Mutating a minibinder against a plant PRORP domain-containing protein

The target is the pentacotripeptide-repeat region of a PRORP domain-containing protein from Mesangiospermae.

Target sequence: MVEKVVGLYSEHGKVEEMEELLSTVVESGQAVTVLSRVNSGIIRMYATLNRLDDVEYSVGRMLKQGLSFRCADDVEKVICCYFRVEAYDRLDLFLEHIKRSHKLTKSTYDSLVAGYGRAGLSQRLDTVIKDMELAGVR

Starting binder sequence: MSEEDVWRTLREVYRETRRRLKARVEAAGGGDPALAALALELLLRIVYPAFQVLMAEYRREELRRTGRPPP

However plausible they look, the structures and binding effects described here are computed predictions, and none has been measured.

The first trial makes V47F in the binder's second helix, and predicted affinity rises. The valine only grazes target Y9, whereas the phenylalanine lies against target V5, L8 and Y9. The larger ring probably fills out a hydrophobic patch that valine is too short to cover, enough to offset a lost hydrogen bond from binder Y14 to the backbone of target E20. This variant becomes the working design.

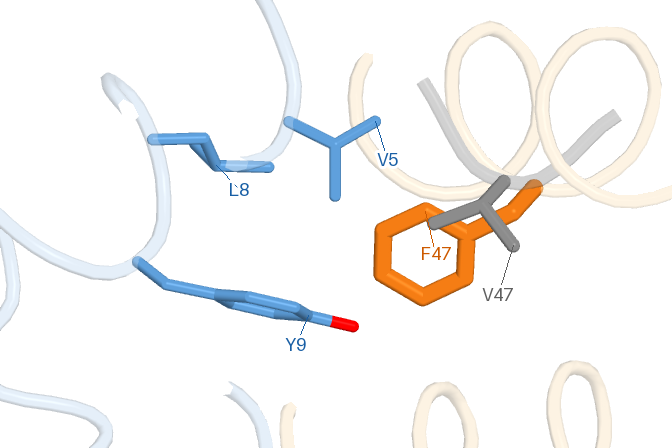
V47F beside target V5, L8 and Y9, with the old side chain in gray, the new one in orange and target residues in blue. Throughout, dashed lines are the polar contacts of just the one model drawn; the discussion ignores those that don't recur across predictions.

L40Y, earlier in the same helix, is predicted to diminish binding sharply. The leucine rests on target Q30, and the tyrosine extends that contact to T24, V25 and S28, while binder R45 loses its packing against target M1. The broader contact does not explain such a loss, though the ring or its hydroxyl may be awkward to accommodate. The leucine stays.

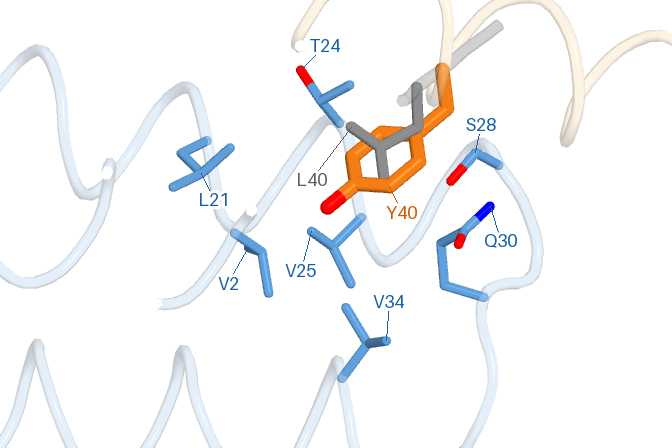
L40Y among target V2, L21, T24, V25, S28, Q30 and V34.

With A36R, also in the second helix, predicted affinity is about unchanged. Arginine leans on target S28 as alanine does and adds a hydrogen bond to its backbone. That bond may only just repay the cost of ordering a long, flexible side chain, and the mutation is not kept.

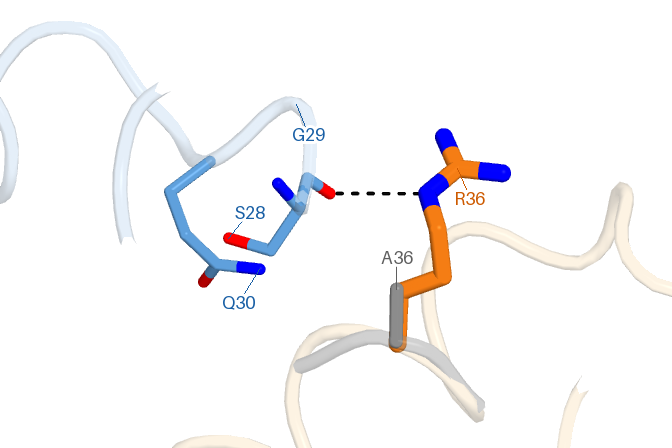
A36R next to target S28, G29 and Q30.

The double mutant R11N/L40Y, with one change in each of the two helices, is expected to be a much weaker binder. It cannot be placed reliably on the target, so its contacts are unknown. In the working design, R11 forms a salt bridge with target E17, which a neutral asparagine cannot replace. But L40Y is already very costly alone, so the part played by R11N remains open. Neither is retained.

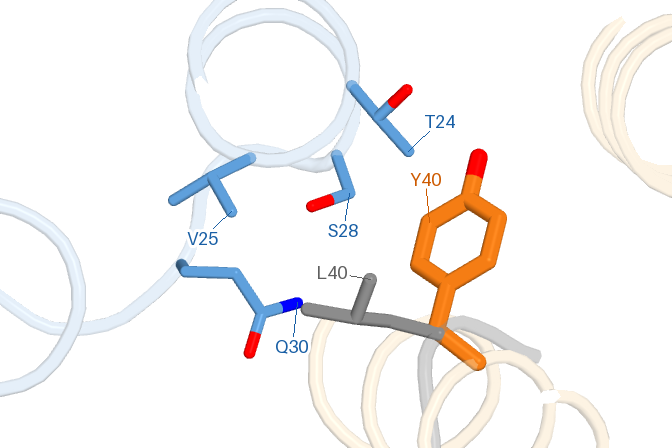
L40Y with target T24, V25, S28 and Q30, the variant laid onto the earlier design's pose.

Next comes Y14T in the first helix, and predicted affinity falls steeply. The tyrosine lies along target E20 and hydrogen-bonds to target T24; threonine does neither and just brushes target Y9. A new salt bridge between binder R18 and target E27 does not compensate. The position seems to need tyrosine's reach, with a ring that packs and holds a hydroxyl out to its partner, and Y14 remains.

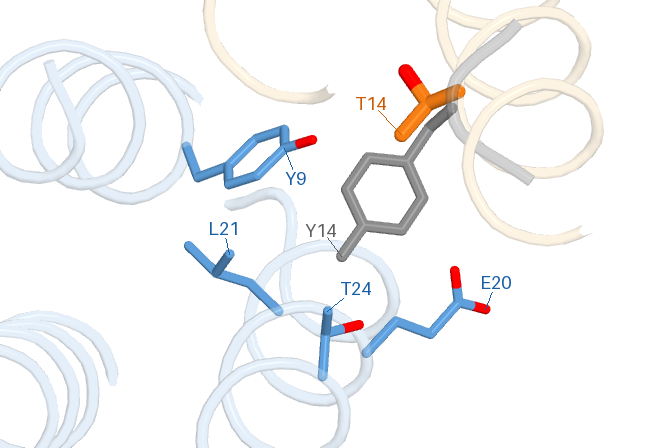
Y14T with target Y9, E20, L21 and T24.

K22P, further along the first helix, is predicted to diminish binding greatly and is set aside. The lysine has only a glancing contact with target E27, so there is little direct interaction to lose, yet the variant has no dependable bound model. The likely cause lies in the backbone: proline lacks the amide hydrogen a helix needs and could distort the segment carrying binder Y14 and R18.

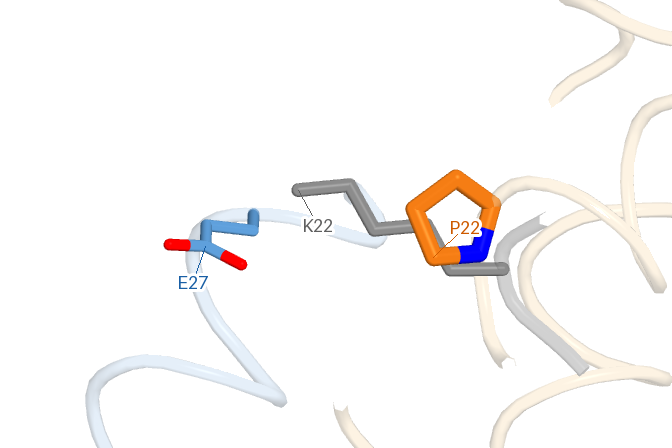
K22P near target E27.

A37S, in the second helix, leaves predicted affinity essentially level. Alanine hardly reaches target Q30, while serine hydrogen-bonds to it, and binder R18 gains a salt bridge with target E27. Polar groups give up bonds to water when they pair, which may be why these additions bring no net gain. The working design keeps A37.

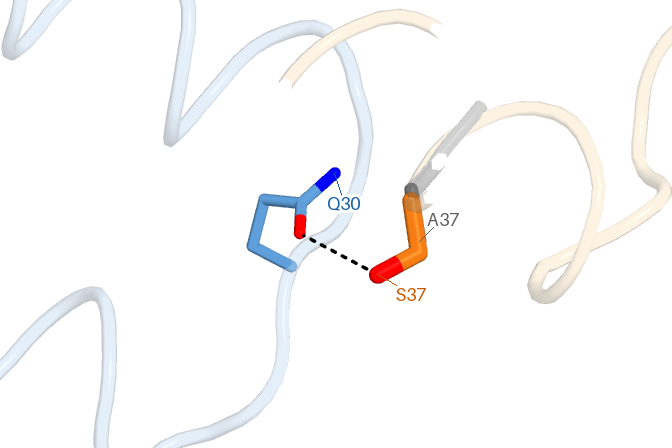
A37S beside target Q30.

Changing two second-helix residues with L40I/F51T gives what is expected to be a far weaker binder. The isoleucine touches target T24 and S28 as well as Q30, the threonine still meets target L8 as the phenylalanine does, and binder Y48 picks up target V5. Nothing in those contacts accounts for the drop. Both new residues are beta-branched, which helices tend to disfavor, and an aromatic ring is gone, but the two effects cannot be separated here. The pair is dropped.

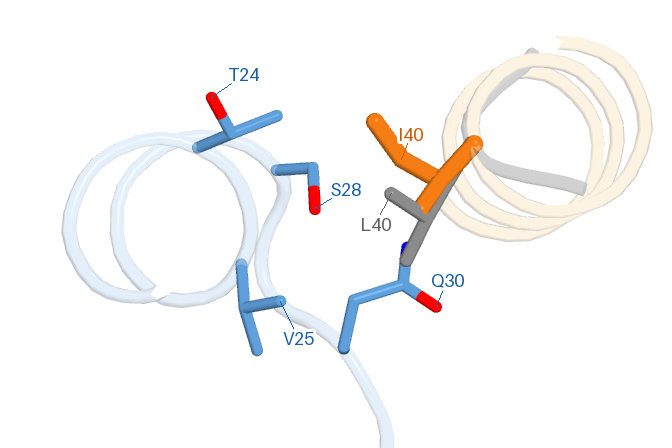
L40I against target T24, V25, S28 and Q30.

A36S is predicted to boost binding. Where alanine packs against target S28, the serine instead makes a hydrogen bond through its own backbone to target Q30. Since the bond does not use the new hydroxyl, the benefit may be indirect, with a small polar residue letting this part of the second helix settle differently against the target's loop. A36S joins V47F in the working design.

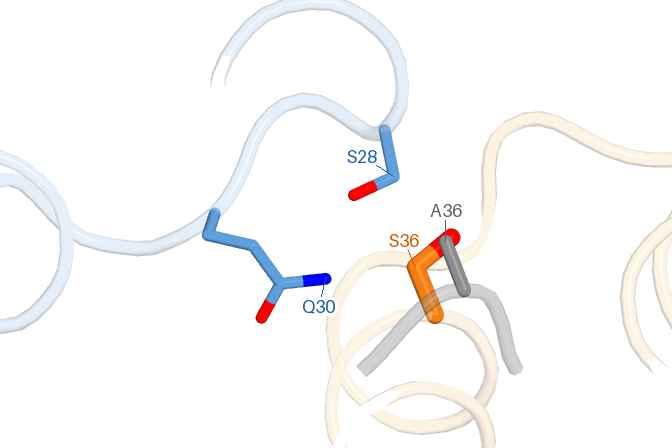
A36S with target S28 and Q30.

With R15Y/R18N in the first helix, predicted affinity falls a long way. In the working design both arginines pack against target E20 and form salt bridges with it, and R18 also hydrogen-bonds to target T24. No trustworthy arrangement emerges for the variant. Removing both positive charges opposite an acidic surface is a plausible cause, though the trial does not apportion the loss. Both arginines stay.

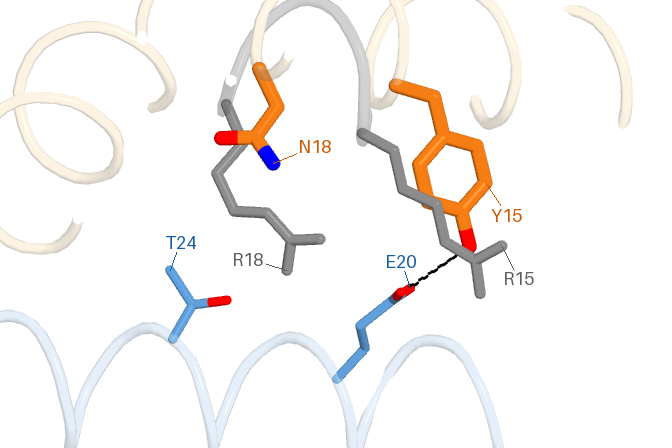
R15Y and R18N facing target E20 and T24.

T9I, also in the first helix, makes no appreciable difference to predicted affinity and is not adopted. Neither side chain has a lasting contact with the target. Elsewhere, binder R18 and K22 gain salt bridges to target E27 and R18 stops packing against target E20, which suggests that these long side chains can rearrange with little consequence.

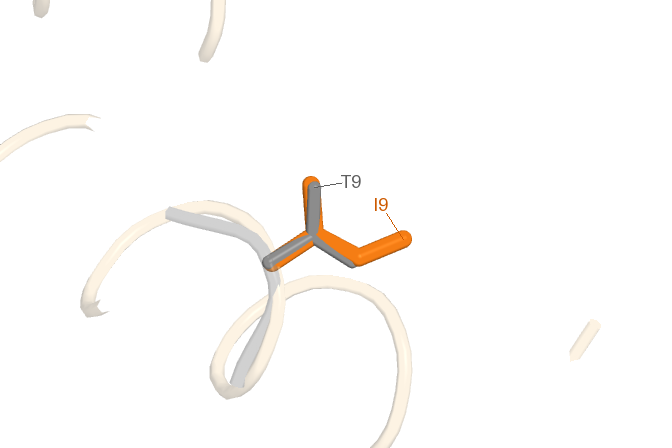
T9I, with no target residue close enough to be drawn.

The S36K variant is expected to be a weaker binder. Lysine rests against target S28, as alanine and arginine do at this position, and the backbone hydrogen bond to target Q30 disappears. Binder K22 gains a salt bridge to target E27 and binder L40 reaches target V25, but these apparently do not replace the arrangement that serine allows. S36 is retained.

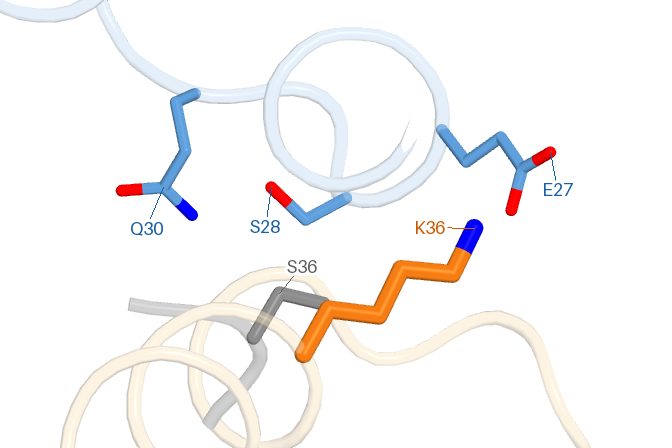
S36K near target E27, S28 and Q30.

F51I, in the second helix, is predicted to diminish binding severely. Isoleucine still contacts target L8, but binder F47, one turn away, loses its packing against target V5 and L8. Binder R18 also stops packing against target E20, while it and K22 form salt bridges to target E27. The ring at 51 may support its neighbor on the hydrophobic patch, a reading that also fits the earlier pair containing F51T. The mutation is discarded.

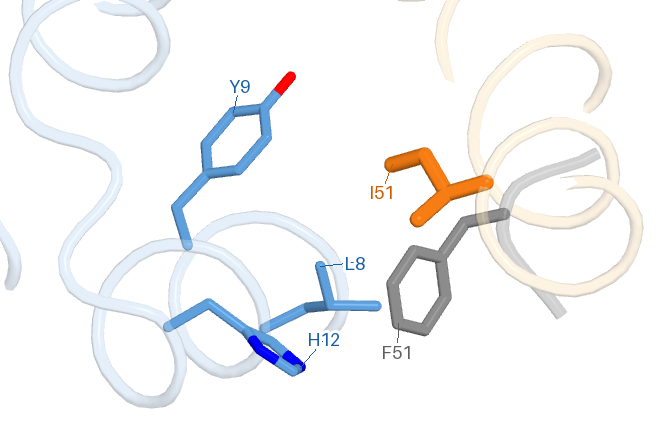
F51I beside target L8, Y9 and H12.

R15N/L43N puts an asparagine into each of the two helices, and predicted affinity falls heavily. The variant's position on the target is too uncertain to read contacts from. The original R15 packs and pairs with target E20, whereas L43 only skims target T24. The lost charge could matter, as could replacing a leucine that may help hold the binder together, and asparagine is a poor helix former at either site. Neither change goes forward.

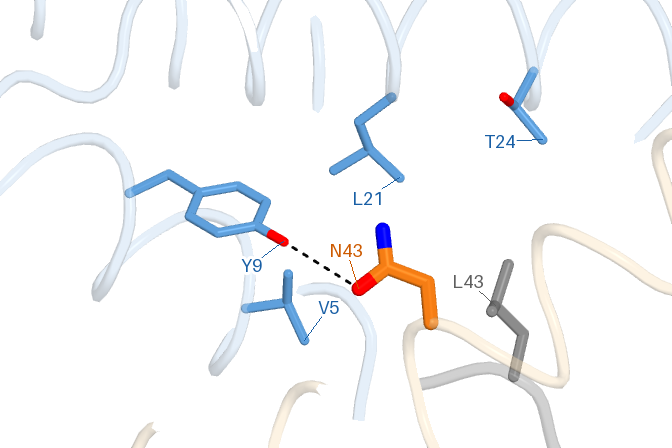
L43N with target V5, Y9, L21 and T24.

R18N on its own yields what is expected to be a weaker binder. The arginine's salt bridge to target E20, its hydrogen bond to target T24 and its packing on both give way to a faint touch on T24. Binder K22 pairs with target E27 and binder S36 meets target S28, without making up the difference. Length and charge probably both count, so R18 stays. The loss is smaller than with R15Y/R18N, implying that R15Y adds to the damage in that pair.

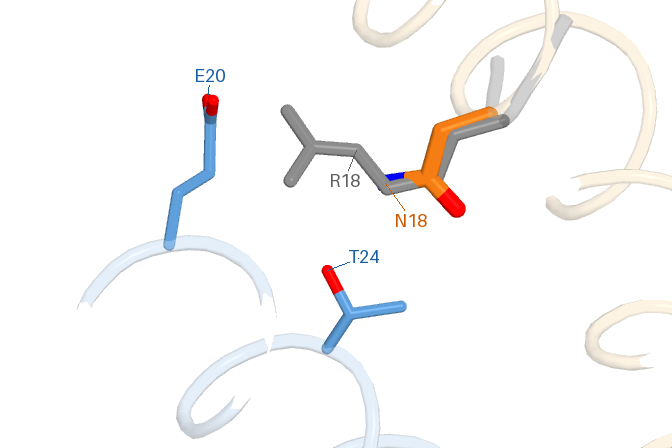
R18N opposite target E20 and T24.

The second-helix pair L40F/F51Y is predicted to boost binding. Where leucine packs only against target Q30, phenylalanine nestles among target V2, L21, T24, V25, Q30 and V34. The tyrosine at 51 keeps the contact with target L8 and adds packing and a hydrogen bond to target H12. Binder Y14 now lies against target L21 too, and binder S36 gains hydrogen bonds to target Q30 and the backbone of S28.

Both mutations enter the working design, and since neither is tried alone, they share the credit. The contrast with L40Y is nonetheless suggestive, although the surrounding sequence differs: a hydroxyl may be unwelcome in the largely nonpolar pocket around binder position 40, while at 51 it finds a histidine partner.

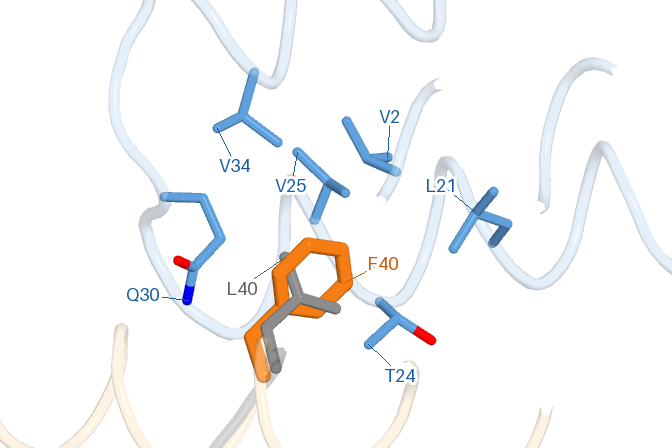
L40F among target V2, L21, T24, V25, Q30 and V34.

With R59S, late in the second helix, predicted affinity holds roughly steady. Arginine makes only marginal contact with target H12 and serine makes none that persists, so the position appears peripheral. The mutation is left out.

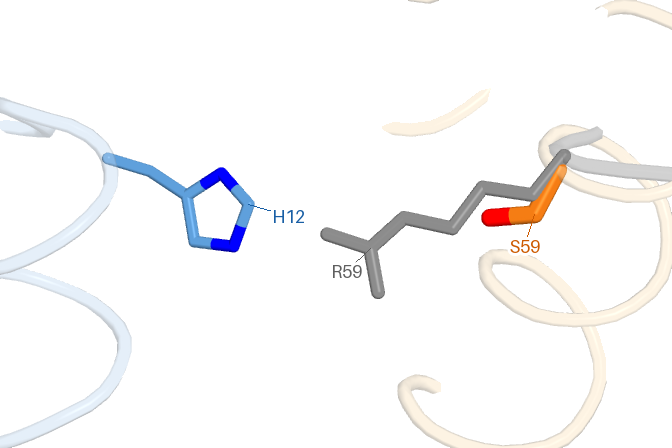
R59S near target H12.

The best design overall carries A36S/L40F/V47F/F51Y. It is expected to be a much stronger binder than the starting design, and its interface is modelled with confidence.

Final binder sequence: MSEEDVWRTLREVYRETRRRLKARVEAAGGGDPALSALAFELLLRIFYPAYQVLMAEYRREELRRTGRPPP

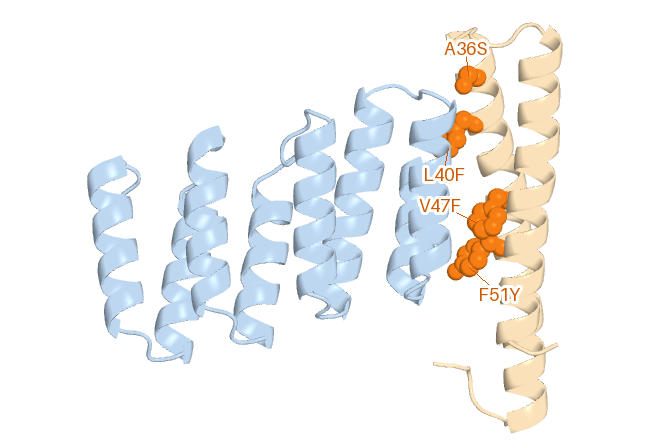
The final complex, with the target in pale blue, the binder in pale orange and the side chains of A36S/L40F/V47F/F51Y as orange spheres.

Against this target, the predictions favor a second helix that presents large, mostly aromatic side chains. Binder F47 covers target V5, L8 and Y9. Binder F40 and Y51, favored as a pair, respectively fill the pocket around target V2, L21, V25 and V34 and span target L8 and H12. Binder W7, L44 and Y48 extend this hydrophobic face in the model, though no trial tests them. At binder position 36, a small serine that hydrogen-bonds with target S28 and Q30 is preferred to alanine or a long basic residue.

On the first helix, the predictions favor reach and positive charge: a tyrosine at 14 to bond with target T24, and arginines at 11, 15 and 18 facing target E17, E20 and E27, with the most direct evidence for R18. They disfavor shortening these residues, placing proline at binder position 22 or tyrosine at 40, and trading the ring at 51 for a beta-branched side chain. An extra hydrogen bond or salt bridge at the rim is not enough by itself to raise predicted affinity.